Biochemist: The target is a type II toxin-antitoxin system RelE/ParE family toxin from Lautropia, with this sequence: MTVVKYKVIEDSVRARQDVERIVADYLEQDAERAGLHFAEALQKAYRHIARFPGTGSSRYEHVLQLPGLKFWRVPGYPHLVFYVEHPEQISVLRVLHGQRDIPAFLTE

The starting minibinder is: NRELRKELVQAKREVRFRAIPYYIFMRLLRRHIRRKLRRLKSSGDGGSSEEEIEEYKERSERVFRKYRKKFKEYLKKAQAEIKRLEKLLQ

All structures and binding outcomes here are computed predictions, not measurements.

How would changing the binder's glutamate 14 to aspartate affect its engagement with the target?

Structural biologist: It weakens predicted engagement, so the starting sequence remains our working design. Glu14, in the binder's first helix, lies against target Tyr6, hydrogen-bonds to it and forms a salt bridge with target Arg51. Aspartate, one carbon shorter, keeps only the packing, though that need not be why it fares worse.

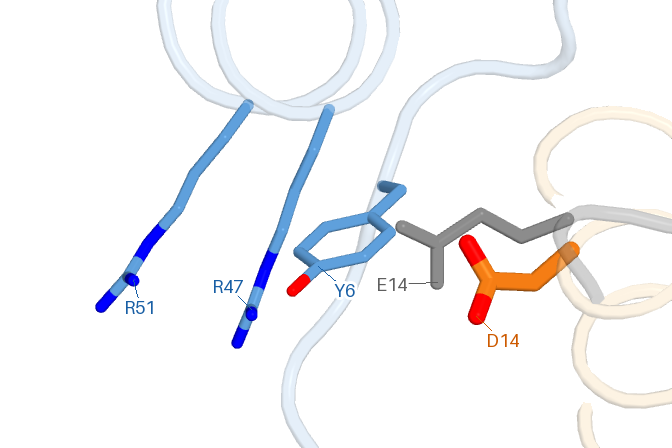
Glutamate 14 to aspartate, with the old side chain gray, the new one orange, and target Tyr6, Arg47 and Arg51 blue. Here and below, any dashes link polar atoms that lie close in one sampled model; the description keeps to bonds found in a majority of the models.

Biochemist: Is glutamate 14 to glutamine likely to hurt the interaction?

Structural biologist: No, the predicted interaction stays about the same, and the change is not kept. Glutamine also rests on target Tyr6 without the hydrogen bond or salt bridge. Those bonds therefore seem dispensable, and their loss alone does not explain the aspartate result.

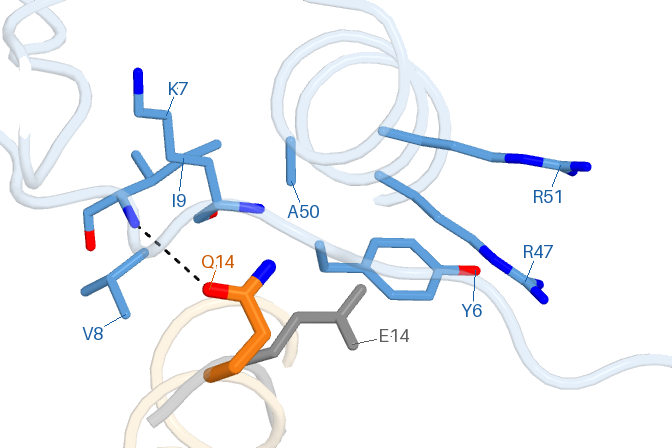
Glutamate 14 to glutamine, beside target Tyr6, Val8, Arg47 and Arg51.

Biochemist: Would you label the arginine 18 to lysine mutant a gain, a loss or neutral for binding?

Structural biologist: A predicted loss. Arg18, in the binder's first helix, lies against target Gln43 and Arg47, despite the nearby positive charges of target Arg47 and Arg51. Lysine finds no lasting contact, and the binder shifts. Positive charge alone apparently cannot replace arginine's reach and broad, flat tip.

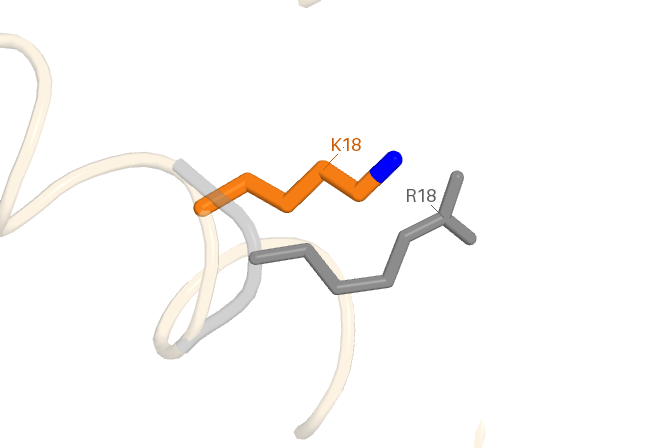
Arginine 18 to lysine, with the old binder laid onto the new pose.

Biochemist: Does combining arginine 18 to threonine, proline 21 to aspartate and histidine 32 to tryptophan hurt binding?

Structural biologist: Yes, predicted binding suffers badly. In the working design, Pro21 nestles against target Ala39, Leu42 and Tyr46, while binder Arg18 and His32 hold on at either side. The mutant has no reliable placement on the target. Burying a charge at position 21 could be costly, but no single change can be blamed.

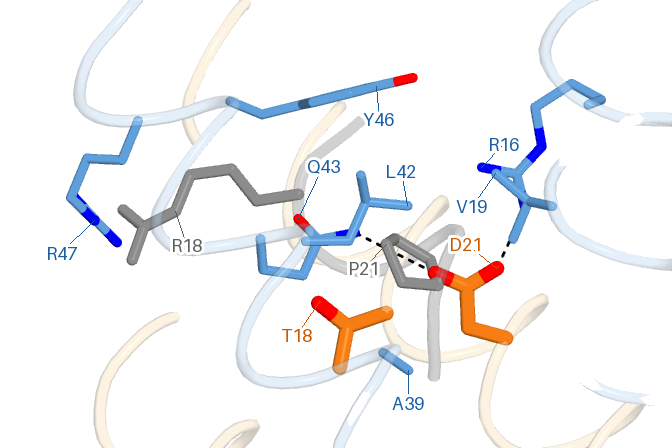
Proline 21 to aspartate and arginine 18 to threonine, with target Ala39, Leu42, Gln43, Tyr46 and Arg47.

Biochemist: How would phenylalanine 17 to leucine alter engagement?

Structural biologist: It greatly weakens modelled engagement. Phe17, on the binder's first helix, spans target Ile9, Glu10 and Asp11 on a strand and Tyr46 on a helix. Leucine reaches only Ile9 and Tyr46. Both side chains are hydrophobic, so the ring's size and shape probably matter.

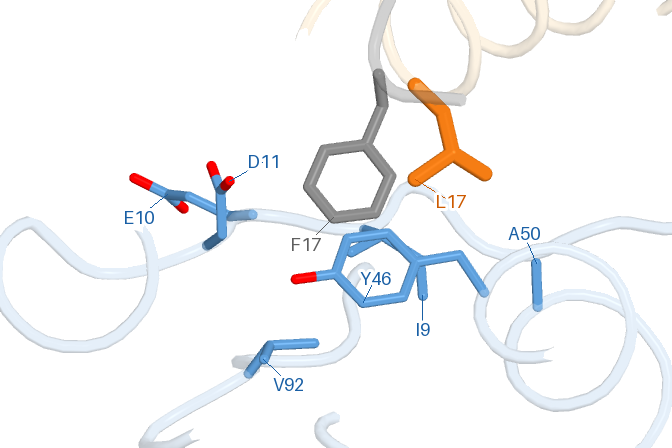
Phenylalanine 17 to leucine, among target Ile9, Glu10, Asp11 and Tyr46.

Biochemist: Should we expect histidine 32 to glycine to hurt the interaction?

Structural biologist: Yes, it is predicted to hurt severely. His32, further along the binder's first helix, leans on target Leu27 and hydrogen-bonds to its backbone. With glycine, no dependable bound arrangement emerges. Removing the side chain may cost an anchor, and glycine's flexibility may also loosen the helix.

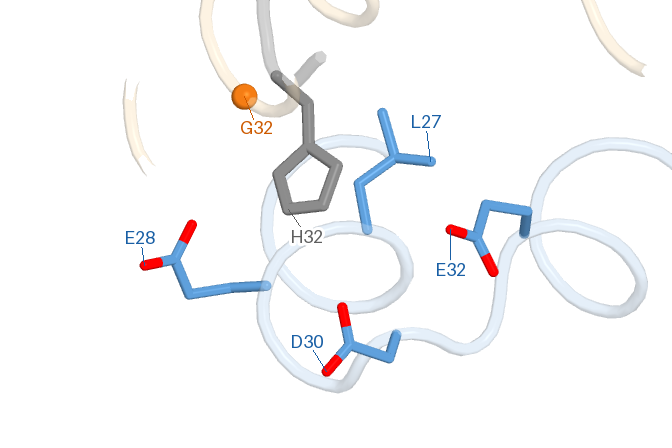
Histidine 32 to glycine, laid onto the earlier design's pose near target Leu27, Glu28, Asp30 and Glu32.

Biochemist: Is isoleucine 20 to asparagine a gain, a loss or neutral?

Structural biologist: A computed loss. Binder Ile20, in the first helix, rests against target Arg16. Asparagine only grazes target Gln43 as the binder moves, and binder Phe17 leaves target Ile9. A polar amide may be a poorer partner for the hydrocarbon stem of that arginine.

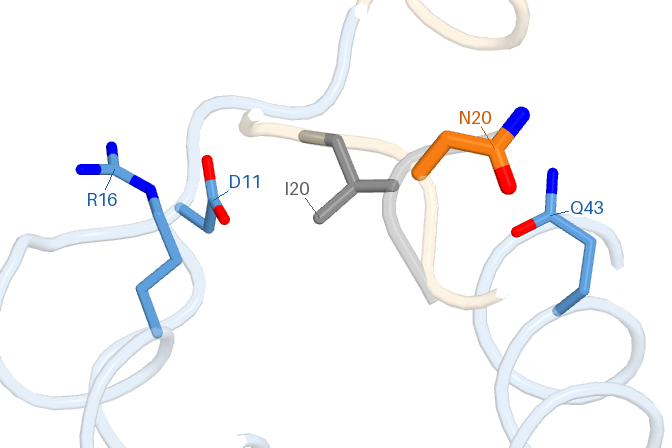
Isoleucine 20 to asparagine, with target Asp11, Arg16 and Gln43.

Biochemist: Does isoleucine 20 to tyrosine hurt binding?

Structural biologist: Yes, it hurts predicted binding. Tyrosine keeps the packing on target Arg16 and even adds a hydrogen bond to it, but binder Phe17 loses target Glu10 and Asp11. Both replacements at position 20 disturb that neighboring ring, suggesting that a compact hydrophobic residue fits better.

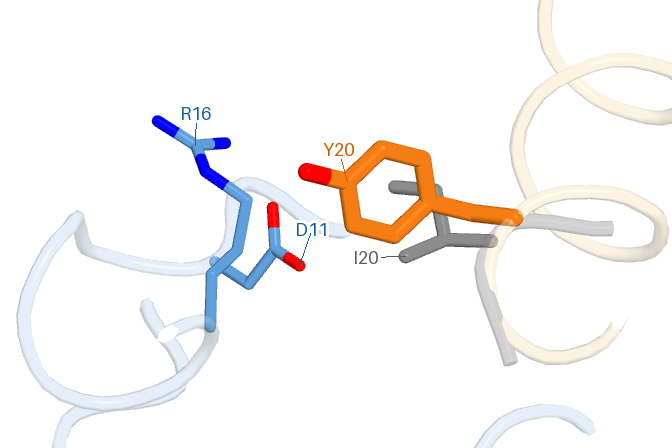
Isoleucine 20 to tyrosine, beside target Asp11 and Arg16.

Biochemist: What would lysine 36 to glutamate do to engagement?

Structural biologist: It weakens predicted engagement sharply. Lys36, late in the binder's first helix, forms a salt bridge with Asp30 in a target loop. Glutamate has no stable partner, and the charge reversal plausibly turns attraction into repulsion.

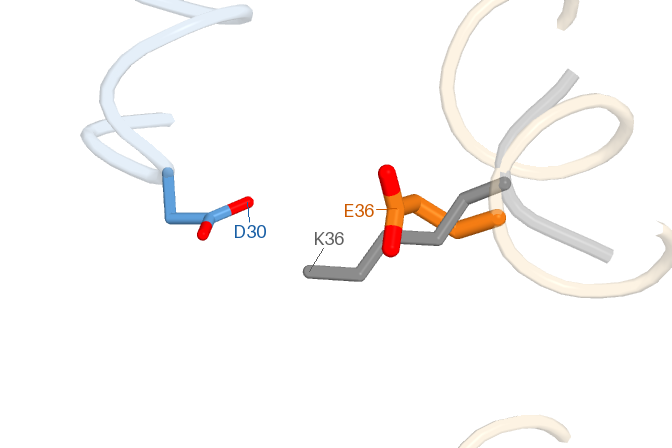
Lysine 36 to glutamate, with target Asp30.

Biochemist: Is arginine 18 to glutamate likely to harm the interaction?

Structural biologist: Yes, it is expected to. Glutamate replaces the like-charge encounter with target Arg47 by a salt bridge, which sounds attractive. But the arginine's packing goes, the binder repositions, and its Glu14 stops packing against target Tyr6. As with lysine, the lost packing may matter more than charge.

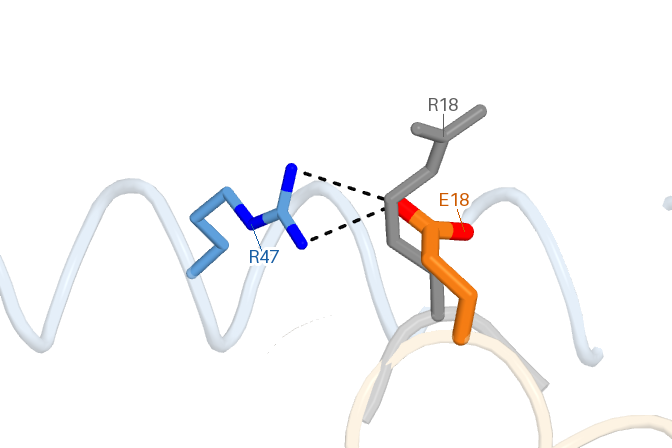
Arginine 18 to glutamate near target Arg47, with the old binder laid onto the new pose.

Biochemist: Take glutamine 10 to arginine, glutamate 14 to asparagine and arginine 84 to phenylalanine together: gain, loss or neutral?

Structural biologist: A predicted gain, and this mutant becomes the working design. Binder Gln10 lies against target Tyr6, whereas Arg10 only brushes Tyr6 and Val8. Binder Asn14 keeps the Tyr6 packing without glutamate's polar bonds. In the binder's second helix, Arg84 has no lasting contact, but Phe84 meets target Met1. That hydrophobic pairing may help, though none of the changes is tested alone.

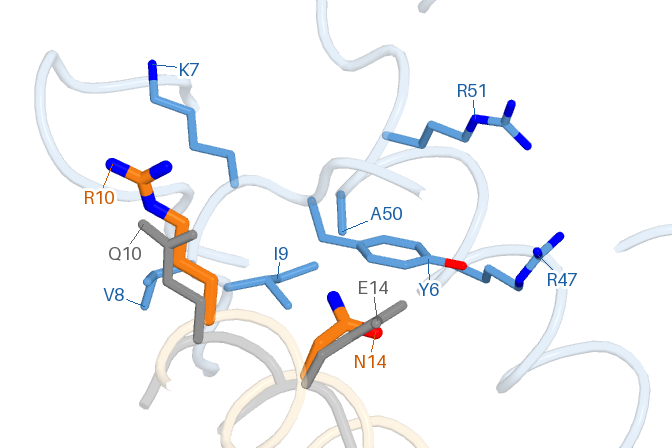
Glutamate 14 to asparagine and glutamine 10 to arginine, with target Tyr6, Val8, Arg47 and Arg51.

Biochemist: On that background, does adding isoleucine 24 to arginine, lysine 72 to glutamate and phenylalanine 84 to tyrosine hurt binding?

Structural biologist: Yes, modelled binding falls, so none is kept. Ile24, in the binder's first helix, sits against target Val19, Glu20 and Val23. Arginine instead pairs with target Asp11, and the binder shifts. Binder Tyr84 loses target Met1, while position 72 has no steady contact either way. Lost hydrophobic packing is a plausible cause, but the effects cannot be separated.

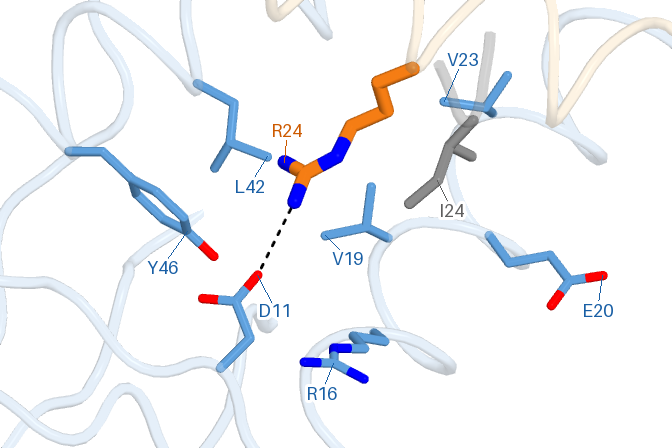
Isoleucine 24 to arginine, with target Asp11, Val19, Glu20 and Val23.

Biochemist: How would lysine 87 to arginine affect engagement?

Structural biologist: It leaves predicted engagement essentially unchanged, and lysine stays. Neither side chain at this position in the binder's second helix holds a contact with the target, and the charge is conserved.

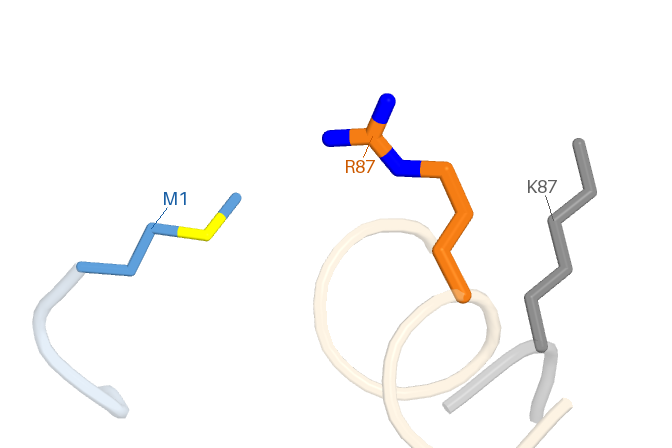
Lysine 87 to arginine, with target Met1.

Biochemist: Is tyrosine 67 to phenylalanine likely to hurt the interaction?

Structural biologist: No, it is predicted to help greatly, and it joins the working design. Either ring, on the binder's second helix, lies against target Leu36. With phenylalanine, binder Ala11 also meets target Tyr6, binder Arg18 regains its packing on target Gln43, and binder Arg59 hydrogen-bonds to the backbone of target Asp30. Binder Tyr22 and His32 let go of target Leu36 and Asp30, respectively. Dropping the hydroxyl may avoid burying a polar group beside leucine, though the contacts do not clearly explain so large an effect.

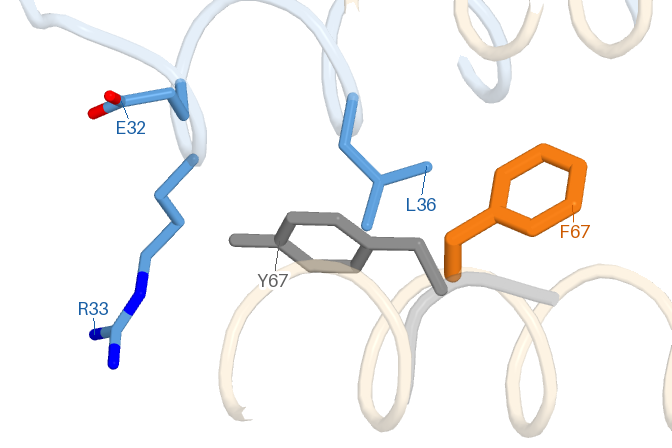
Tyrosine 67 to phenylalanine, beside target Glu32, Arg33 and Leu36.

Biochemist: How would you label isoleucine 24 to phenylalanine: gain, loss or neutral?

Structural biologist: A loss in predicted binding. The ring keeps isoleucine's contacts with target Val19 and Glu20 but misses Val23, and binder Ile20 loses target Arg16. This patch seems to prefer a compact, branched side chain, which also fits the arginine mutant.

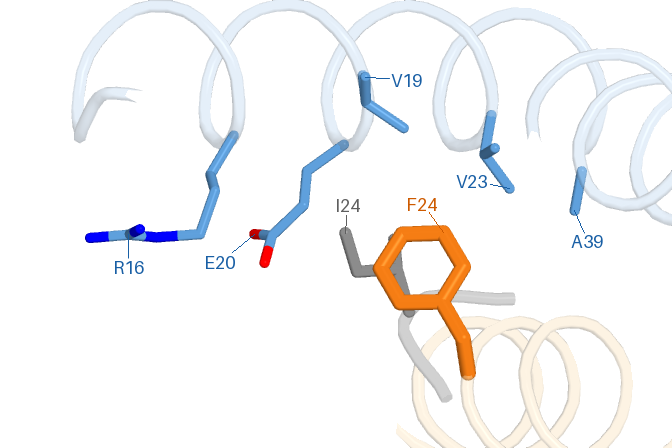
Isoleucine 24 to phenylalanine, with target Arg16, Val19, Glu20 and Val23.

Biochemist: Does proline 21 to leucine hurt binding?

Structural biologist: Yes, predicted binding drops steeply. Binder Pro21 fits against target Ala39, Leu42 and Tyr46, while the leucine mutant cannot be placed with confidence. Leucine usually suits a helix better, so proline's small ring, or a bend it introduces, may be what this site needs. The earlier mutant carrying aspartate here is consistent with that.

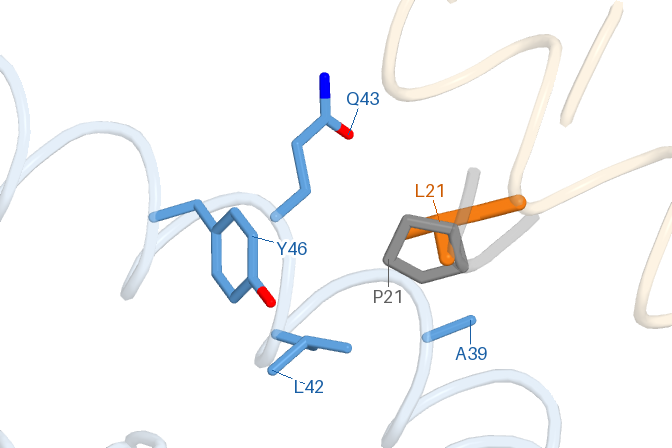
Proline 21 to leucine, with target Ala39, Leu42, Gln43 and Tyr46.

Biochemist: Which design comes out best overall?

Structural biologist: The one carrying glutamine 10 to arginine, glutamate 14 to asparagine, tyrosine 67 to phenylalanine and arginine 84 to phenylalanine. It is predicted to bind far better than the start, with a confidently modelled interface.

Its sequence is: NRELRKELVRAKRNVRFRAIPYYIFMRLLRRHIRRKLRRLKSSGDGGSSEEEIEEYKERSERVFRKFRKKFKEYLKKAQAEIKFLEKLLQ

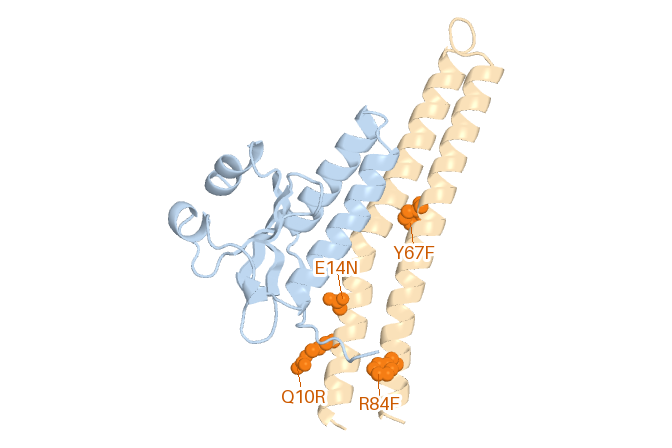
The whole final complex, with the target pale blue, the binder pale orange and the side chains that differ from the start as orange spheres.

Biochemist: What does this target want from a binder?

Structural biologist: The predictions favor a closely fitted, largely hydrophobic face on the binder's first helix. That means an aromatic ring at 17 across target Ile9 to Asp11 and Tyr46, proline at 21 against target Ala39, Leu42 and Tyr46, and compact isoleucines at 20 and 24 beside target Arg16, Val19 and Val23. Around that core, they favor arginine at 18 along target Gln43 and Arg47, histidine at 32 against target Leu27, and a positive charge at 36 facing target Asp30. Position 14 accepts an amide beside target Tyr6.

On the binder's second helix, they favor phenylalanine over tyrosine at 67, against target Leu36. Phenylalanine at 84, covering target Met1 to Val3, may also help, although its support comes only from combined changes.

They argue against aspartate at 14, shrinking the ring at 17, replacing the proline at 21, bulky or polar residues at 20 and 24, glycine at 32 and a negative charge at 36. A new hydrogen bond or salt bridge is no guarantee of better predicted binding here when it comes at the expense of existing packing.